# Designing a minibinder against a DUF192 domain-containing protein

A site made of a short helix, loops and parts of strands poses a mixed chemical problem. On this DUF192 domain-containing protein, aromatic rings and methionine lie among lysines and exposed backbone. A binder must cover the nonpolar patches without depriving the polar groups beside them of partners. Every binding effect below is a prediction, drawn from structures that are themselves modeled.

Target sequence: MMKKLFILFSLLLLTGCTQKSQVSIKNHAFDVEIASNTAERAKGLMFRKSLDEDKGMLFIFPKQEKHSFWMKNTYIPLDIIWINEAKEIVYIQKNAQPHSGSINPDIEAKYVLEINTGLSDKYNFKLEDKVSLEGI

Starting binder, 66 residues: EEEEEEEKLFDRFAAYIEKFEKSGKADFEKVLKEAEFYKSKGLTWIPQLLFQVVVNFIFNKLIFNQ

The two are predicted to dock like this:
């Protein structure tokens, strides 16, 4: 009996260690890959053939500044969401098309979230909506 | 095929800038050689991005993101 309890306890610990990074807006959650250094942010979602509807990429910058994005070598049409240090949406680029040029919002942000195109409309995301960052 | 080659060249670039930022040093001769490598492969946009990374390292200037 005691060996079975130890195995069960070990299995519970293993499952508890798989916490994923998640971004939530208006009770809609996205499991995100993190781009937090120059190389990761420069690659982004380049060359990806698909992105699941509940997945995304969260770009994290060292400080709140203006950030330009582009769709070079990006095959997935995206909604791109700029988020300030207070974790509020400050700009949304809807329907950024594959291979399109630079997007240069005149606002400062600490985070940028990339998700599949159309989800901002589907979930009614708007400026000033609060963003929750879990496991980040 | 061409997409896979460009991705491999971008991965080389990503590895280069990771080492560059960790070293804390700007070696302009090596930067120019790296830029020339990409130009020899017909890629002009990677050298432009490389120079933006170097300028940002020195002056904290803008870098384009994906």
């Amino acid at each position: 009996m005691m060996k079975k309890l130890f195995i069960l306890f070990s299995l519970l610990l293993l499952t508890g260690c798989t916490q994923k990074s998640q971004v939530s807006i208006k009770n809609h959650a996205f499991d995100v890959e993190i781009a937090s250094n120059t190389a990761e942010r420069a690659k982004g979602l380049m060359f990806r053939k698909s992105l699941d509807e509940d997945k995304g990429m969260l770009f994290i910058f060292p400080k709140q500044e203006k950030h330009s994005f582009w769709m070079k070598n990006t095959y997935i049409p995206l909604d791109i969401i700029w988020i300030n240090e207070a974790k509020e949406i400050v700009y949304i680029q809807k329907n950024a098309q594959p291979h399109s040029g630079s997007i240069n919002p005149d606002i400062e942000a600490k985070y940028v979230l990339e998700i599949n195109t159309g989800l901002s409309d589907k979930y009614n995301f708007k400026l000033e909506d609060k963003v929750s960052l879990e496991g980040i | 095929e061409e997409e896979e080659e460009e991705e491999k060249l971008f991965d080389r670039f990503a590895a280069y800038i990771e080492k560059f930022e960790k070293s804390g040093k700007a070696d302009f001769e090596k930067v120019l050689k790296e830029a020339e490598f990409y130009k020899s492969k017909g890629l002009t946009w990677i050298p432009q991005l490389l120079f933006q990374v170097v300028v940002n390292f020195i002056f904290n200037k803008l870098i384009f993101n994906q």

The binder's first helix lies along the target's Thr38, Ala39, Ala42, Lys43, Met46 and Phe47. From the third helix, binder Trp45 touches target Met46, Trp70 and Lys72. At the tail, binder Asn65 and Gln66 hydrogen-bond to the target's backbone. Each variant alters the binder and is compared with the incumbent, the best design so far.

## Glu6Trp, Phe10Ser and Ala14Gly

With Glu6Trp, Phe10Ser and Ala14Gly, the variant ranks lower and has no reliable pose. In the incumbent, binder Phe10 rests against target Ala42, Lys43, Met46 and Phe47, and binder Glu6 hydrogen-bonds to target Asn73. Serine cannot replace the ring's surface, and glycine tends to loosen a helix, so several causes are plausible.

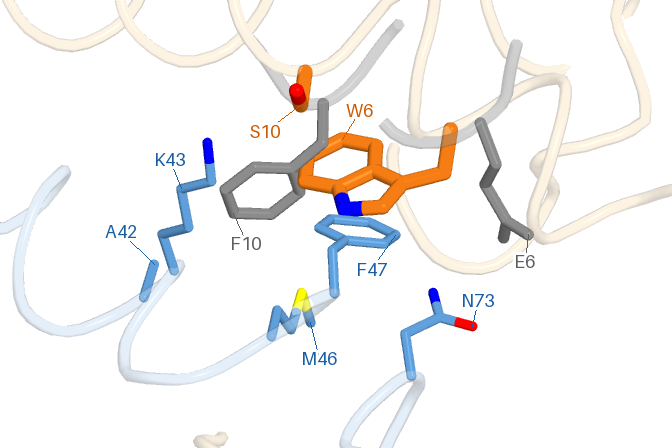
Phe10Ser and Glu6Trp laid onto the earlier pose, with old side chains gray, new ones orange, and target Ala42, Lys43, Met46, Phe47 and Asn73 blue. In every panel, a dashed line is a polar contact in that particular model; the description keeps to bonds found in a majority of the models.

## Glu7Asn

Glu7Asn leaves the rank about level. Binder Glu7 forms a salt bridge with target Lys43 and touches Phe47, whereas the shorter, neutral asparagine holds no lasting contact. The pose shifts, moving binder Phe10 off target Ala42 and Phe47 and onto Ala39 and Glu40, which may compensate. The incumbent stays.

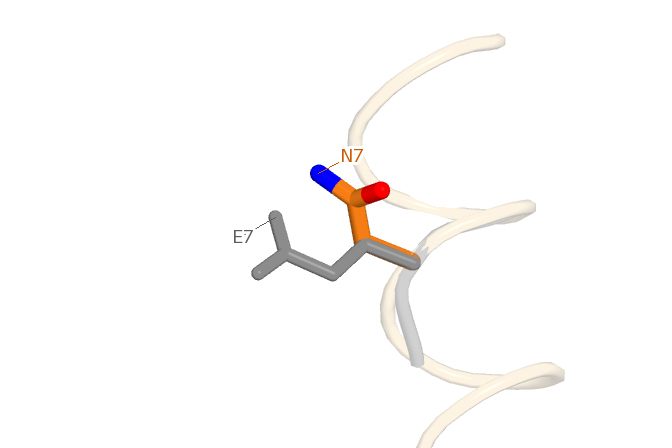
Glu7Asn, with the old binder laid onto the new pose and no target residue near enough to draw.

## Glu3Met

Predicted affinity hardly moves with Glu3Met, and the change is not kept. Methionine preserves the binder's contact with target Tyr75 but gives up the salt bridge to target Lys49. That charge pair seems dispensable, as exposed ones often are.

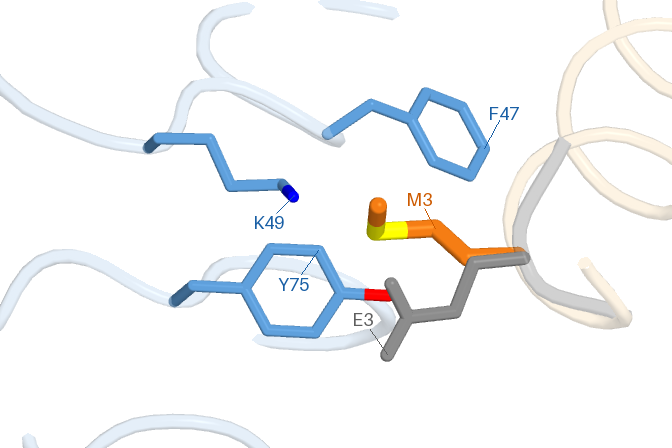
Glu3Met beside target Phe47, Lys49 and Tyr75.

## Glu3Ile, Glu18Asn and Pro47Val

Together, Glu3Ile, Glu18Asn and Pro47Val bring a predicted gain. Like methionine, binder Ile3 touches target Tyr75 without the salt bridge. Binder Asn18 only grazes target Asn37 and Ala39, and binder Val47 has no regular target contact. Removing proline might steady the third helix, but no change can take sole credit. All three enter the new incumbent.

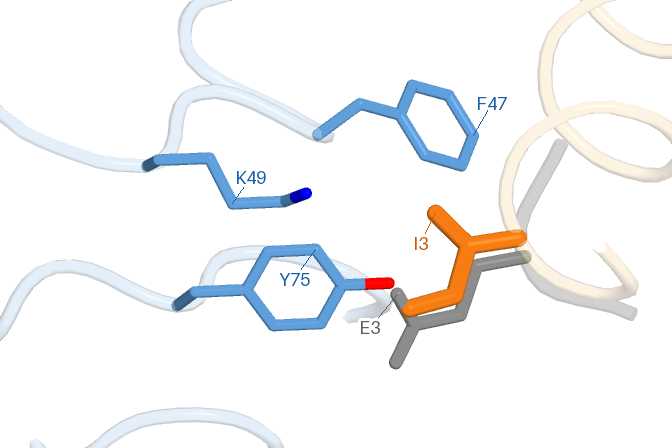
Glu3Ile near target Phe47, Lys49 and Tyr75.

## Ala26Leu and Leu32Arg

The variant with Ala26Leu and Leu32Arg ranks much as the incumbent does and is set aside. Neither position, in a loop and the second helix respectively, engages the target before or after. Binder Glu21 stops packing against target Thr38, at no evident cost.

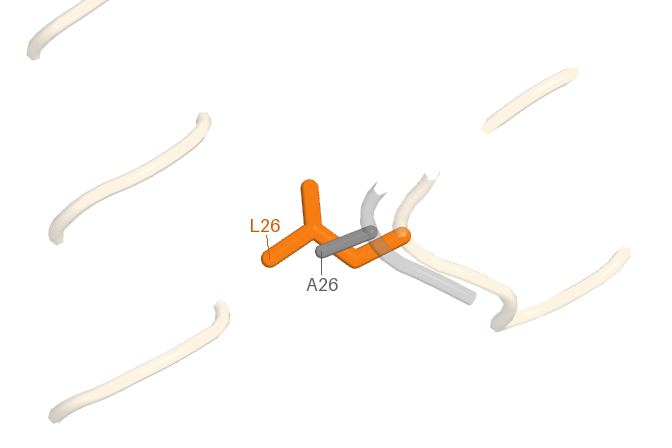
Ala26Leu, with no target residue close enough to show.

## Glu7Met, Trp45Asp and Gln66Arg

Combining Glu7Met, Trp45Asp and Gln66Arg gives a predicted loss and an uncertain pose. Methionine cannot form the salt bridge to target Lys43. Aspartate puts a small charged group where the binder's indole covers target Met46, Trp70, Lys72 and Asn73. Arginine replaces the glutamine that hydrogen-bonds to target Thr74. Any of these could contribute.

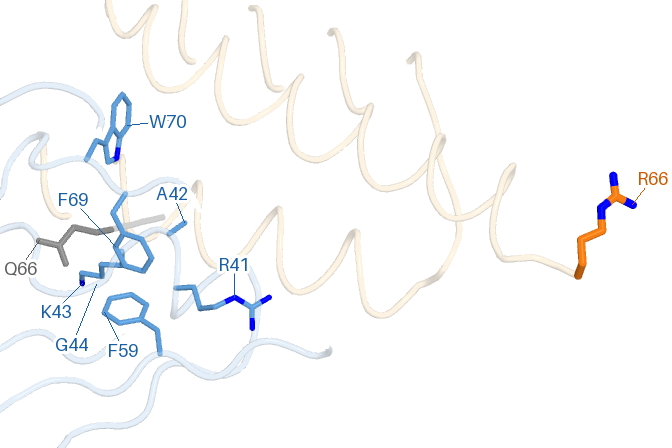
Gln66Arg laid onto the earlier pose, among target residues including Arg41, Lys43, Phe69 and Trp70.

## Ile17Val and Leu49Ala

Predicted affinity falls with Ile17Val and Leu49Ala, and no dependable pose emerges. In the incumbent, binder Ile17 meets target Thr38 and Ala39, while binder Leu49 leans on target Trp70. Both replacements are smaller, so lost nonpolar packing is a reasonable explanation.

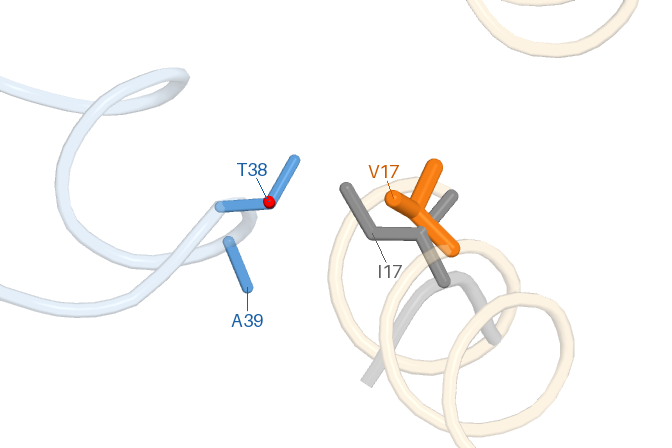
Ile17Val next to target Thr38 and Ala39.

## Val55Gly

Val55Gly makes no clear difference to the rank and is not adopted. This third-helix position has no persistent target contact with either residue, and it appears to tolerate even glycine.

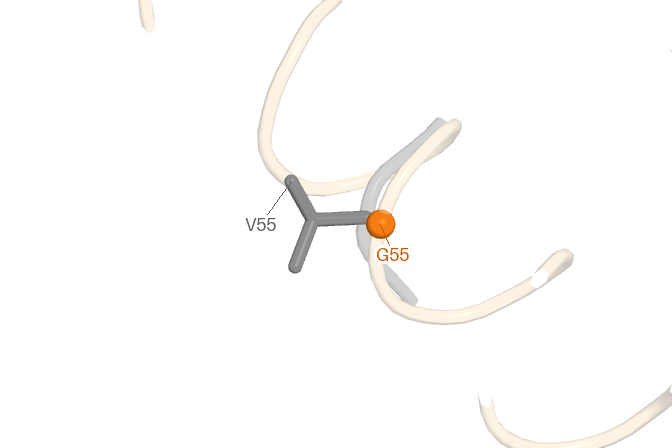
Val55Gly, with no target residue within drawing range.

## Glu1Asp and Tyr16Phe

The pairing of Glu1Asp and Tyr16Phe ranks higher and becomes the incumbent. One change shortens the N-terminal acid, and the other removes a hydroxyl from the first helix. Neither residue steadily touches the target here, although binder Val53 now reaches target Thr38. The contacts do not readily explain the predicted gain.

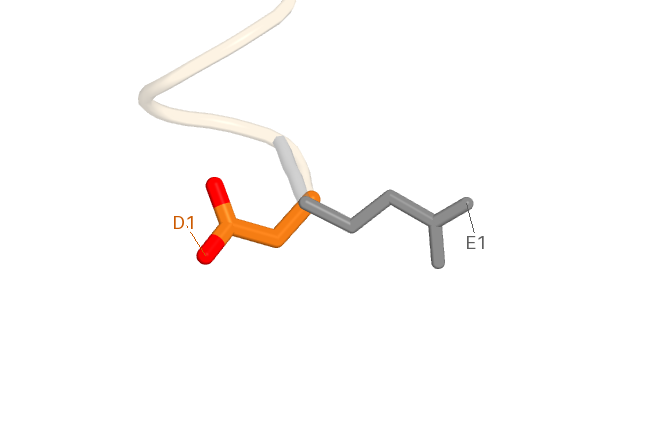
Glu1Asp, with no target residue near enough to appear.

## Ala14Leu, Glu21Asp and Val53Arg

A large predicted loss follows Ala14Leu, Glu21Asp and Val53Arg. Binder Leu14 reaches target Lys43, where alanine only brushed Ala39. However, the shorter Asp21 loses the hydrogen bond to target Thr38, and binder Arg53 and Ile17 no longer pack on that threonine. Binder Trp45 also leaves target Trp70 and touches Asn73. Losing the grip on Thr38 probably matters.

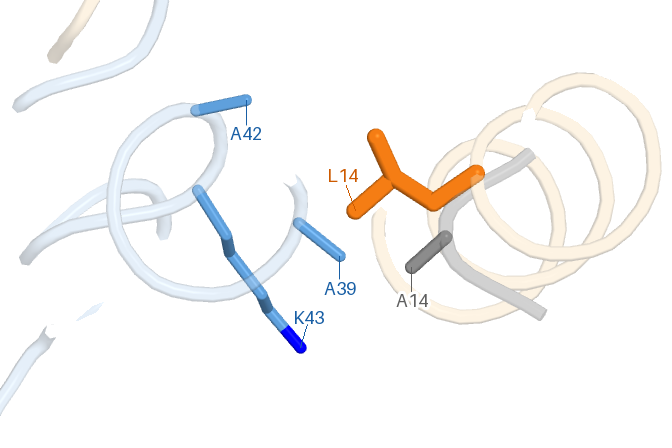
Ala14Leu beside target Ala39, Ala42 and Lys43.

## Glu6Val, Phe10Asn and Asn18Arg

With Glu6Val, Phe10Asn and Asn18Arg, the variant ranks far worse and cannot be placed reliably. Valine cannot reproduce the hydrogen bond from binder Glu6 to target Asn73. Asparagine is small and polar for the patch around target Met46 and Phe47. As in the first variant, binder positions 6 and 10 change together, so their effects remain entangled.

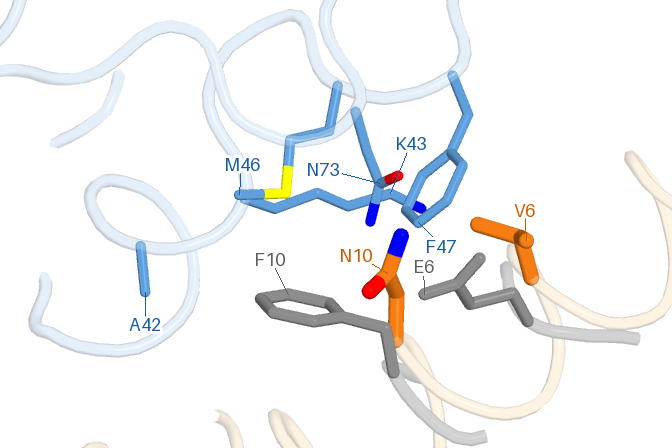
Phe10Asn and Glu6Val laid onto the earlier pose, with target Ala42, Lys43, Met46, Phe47 and Asn73.

## Glu7Met and Glu21Gln

Predicted affinity falls sharply with Glu7Met and Glu21Gln, leaving the pose in doubt. Both changes remove a negative charge from the first helix, one facing target Lys43 and the other target Thr38. Since Glu7Asn is tolerated, the lost salt bridge alone is an unconvincing explanation. Methionine's fit or the neutral amide at binder position 21 may be responsible.

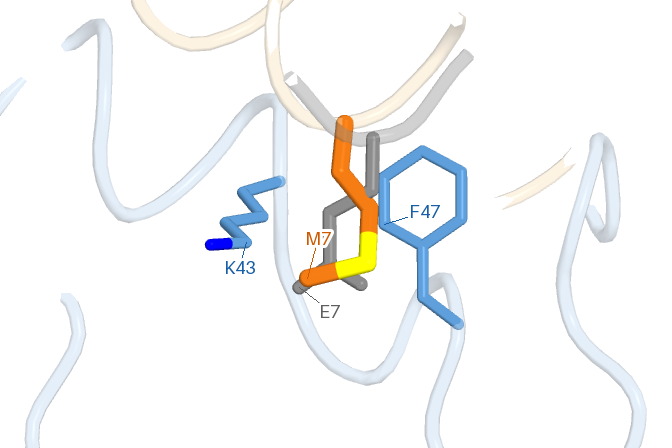
Glu7Met near target Lys43 and Phe47.

## Glu6Val, Ile17Val and Trp45Val

The variant carrying Glu6Val, Ile17Val and Trp45Val ranks far lower, with no trustworthy pose. Valine lacks the carboxylate that binds target Asn73, has less reach toward target Thr38 and Ala39, and offers no ring for target Met46, Trp70 and Lys72. Nonpolar character alone seems insufficient when side chains shrink.

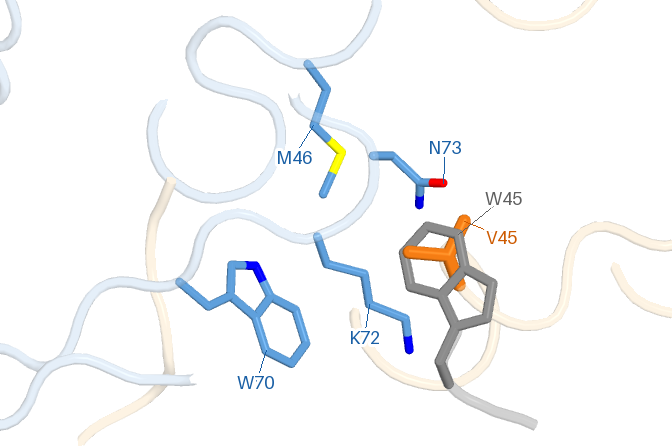
Trp45Val beside target Met46, Trp70, Lys72 and Asn73.

## Glu7Trp, Ile17Tyr and Val53His

Glu7Trp, Ile17Tyr and Val53His produce a large predicted loss and no settled pose. Rings replace the acid paired with target Lys43 and the compact binder side chains against target Thr38. Crowding along the target's helix is plausible, though without a pose it is conjecture.

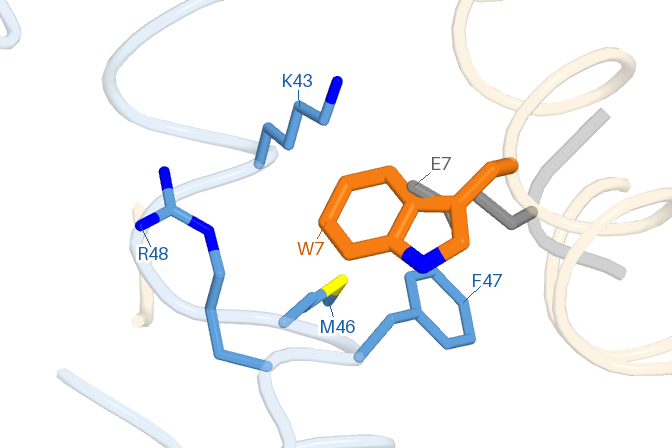
Glu7Trp near target Lys43, Met46, Phe47 and Arg48.

## Tyr38Phe and Trp45Tyr

Predicted affinity rises sharply with Tyr38Phe and Trp45Tyr, and both are carried forward. Binder position 38, in the second helix, stays clear of the target. Binder Tyr45 gives up target Met46, still packs against Trp70 and Lys72, and adds a hydrogen bond to Asn73. Elsewhere, binder Ile3 gains target Phe47, while binder Val53 leaves target Thr38. A ring with a hydroxyl plausibly suits this partly polar loop, but Tyr38Phe may contribute indirectly.

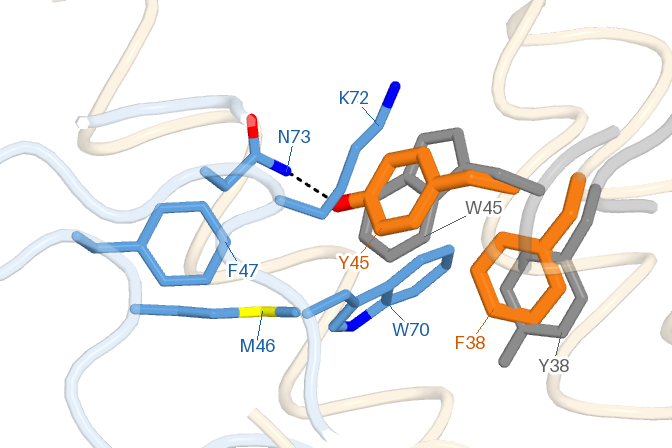
Trp45Tyr and Tyr38Phe, with target Met46, Phe47, Trp70, Lys72 and Asn73.

## Leu62Trp

On its own, Leu62Trp ranks better and makes a new incumbent. Leucine in this binder loop scarcely reaches target Ser68, whereas the broad indole lies against target Thr38 and Ala42. Binder Gln66 gains contact with target Trp70 as binder Tyr45 loses it. The predicted gain belongs to this one change, most likely because it covers more of the target's helix.

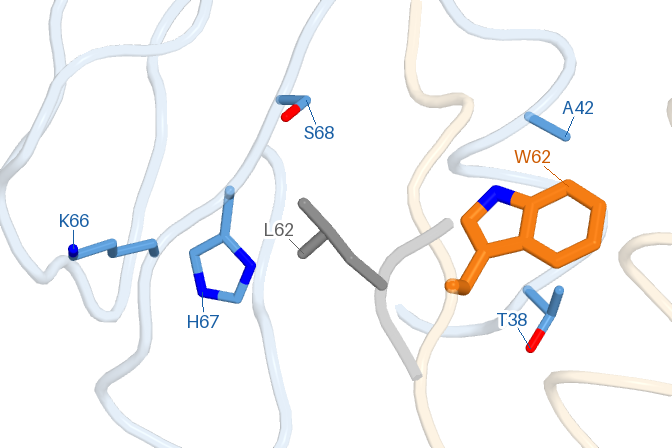
Leu62Trp among target Thr38, Ala42, Lys66, His67 and Ser68.

## Tyr45Arg and Phe64Leu

The variant with Tyr45Arg and Phe64Leu ranks far worse and lacks a credible pose. Arginine puts positive charge beside target Lys72, replacing the tyrosine that bonds to target Asn73. Leucine removes the binder ring resting on target Trp70. Repulsion and poorer packing could both play a part.

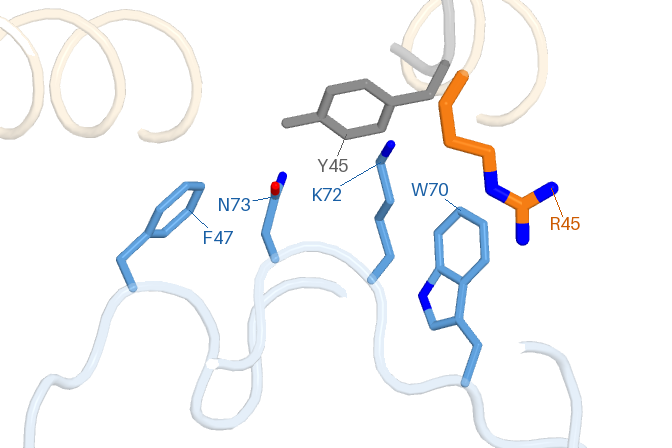
Tyr45Arg laid onto the earlier pose, with target Phe47, Trp70, Lys72 and Asn73.

## Glu7Leu, Phe10Trp and Asn18His

Glu7Leu, Phe10Trp and Asn18His send predicted affinity steeply down. Binder Trp10 touches the same target residues as phenylalanine, Leu7 keeps only target Phe47, and His18 has no lasting contact. Both binder Glu7 and Asp11 salt bridges to target Lys43 are gone, as are the contacts of binder Glu6 with target Asn73 and binder Ile3 with target Tyr75. The extra bulk may disturb how the first helix sits.

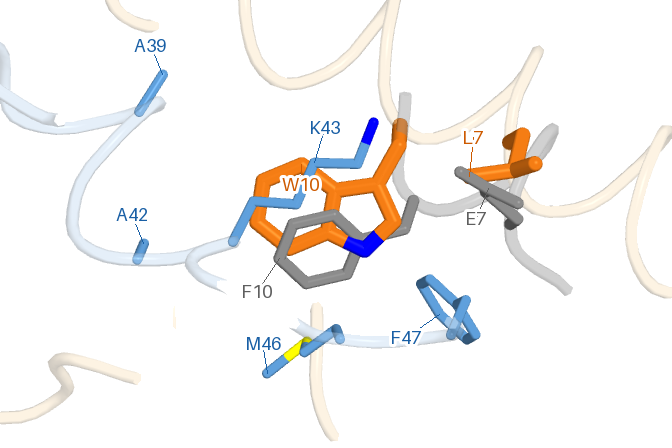
Phe10Trp and Glu7Leu against target Ala39, Ala42, Lys43, Met46 and Phe47.

## Phe10Val and Leu49Met

Phe10Val with Leu49Met ranks far lower. Binder Met49 still meets target Trp70, but binder Val10 no longer reaches target Ala42. Binder Ile3, Trp62 and Gln66 also lose target Phe47, Thr38 and Leu45, respectively. The smaller side chain at position 10 is the likelier cause, though it is not isolated.

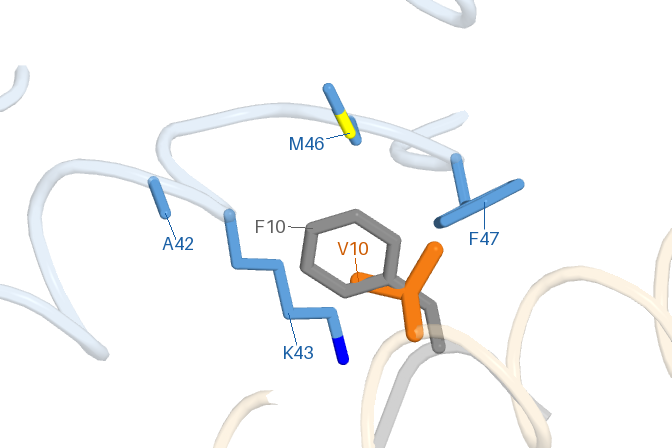
Phe10Val beside target Ala42, Lys43, Met46 and Phe47.

## The final design

The best design is the incumbent established by Leu62Trp, which also carries Glu1Asp, Glu3Ile, Tyr16Phe, Glu18Asn, Tyr38Phe, Trp45Tyr and Pro47Val. It ranks far higher than the start, and its interface is predicted with confidence. In this model, binder Asp1 also forms a salt bridge with target Lys49.

Final sequence: DEIEEEEKLFDRFAAFINKFEKSGKADFEKVLKEAEFFKSKGLTYIVQLLFQVVVNFIFNKWIFNQ

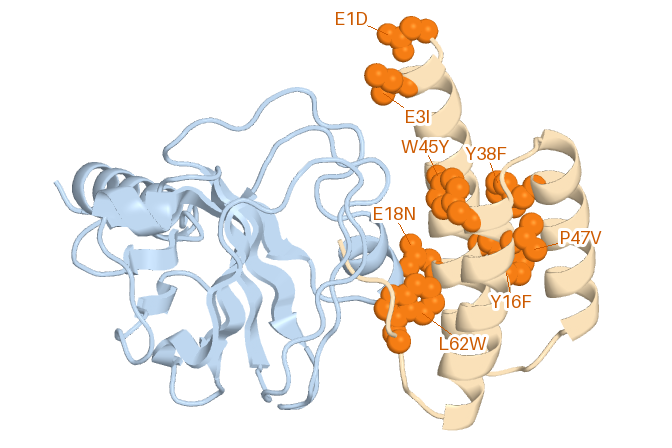
The final complex, with the target pale blue, the binder pale orange, and side chains that differ from the start as orange spheres.

## What this target wants from a binder

Along the first helix, the predictions favor phenylalanine at binder position 10, against target Ala42, Lys43, Met46 and Phe47. Every variant replacing it ranks lower, though each carries other changes. Binder Ile3 suits target Phe47 and Tyr75, while binder Ile17 and Glu21 give target Thr38 packing and a hydrogen bond. Binder Glu6 partners target Asn73, and binder Glu7 and Asp11 complement target Lys43, although asparagine is tolerated at position 7.

Further along the binder, the predictions favor tyrosine at 45, beside target Lys72 and Asn73, and tryptophan at 62, over target Thr38 and Ala42. Only the latter is supported by an isolated change. Binder Leu49 and Phe64 cover target Trp70, and binder Asn65 and Gln66 hydrogen-bond to the target's backbone, though Asn65 is never varied.

The combinations that fare poorly suggest what to avoid: shrinking the nonpolar side chains at the interface, putting a small or charged residue at binder position 45, adding bulk along the first helix's contact face, or stripping target Thr38 and Lys43 of their partners.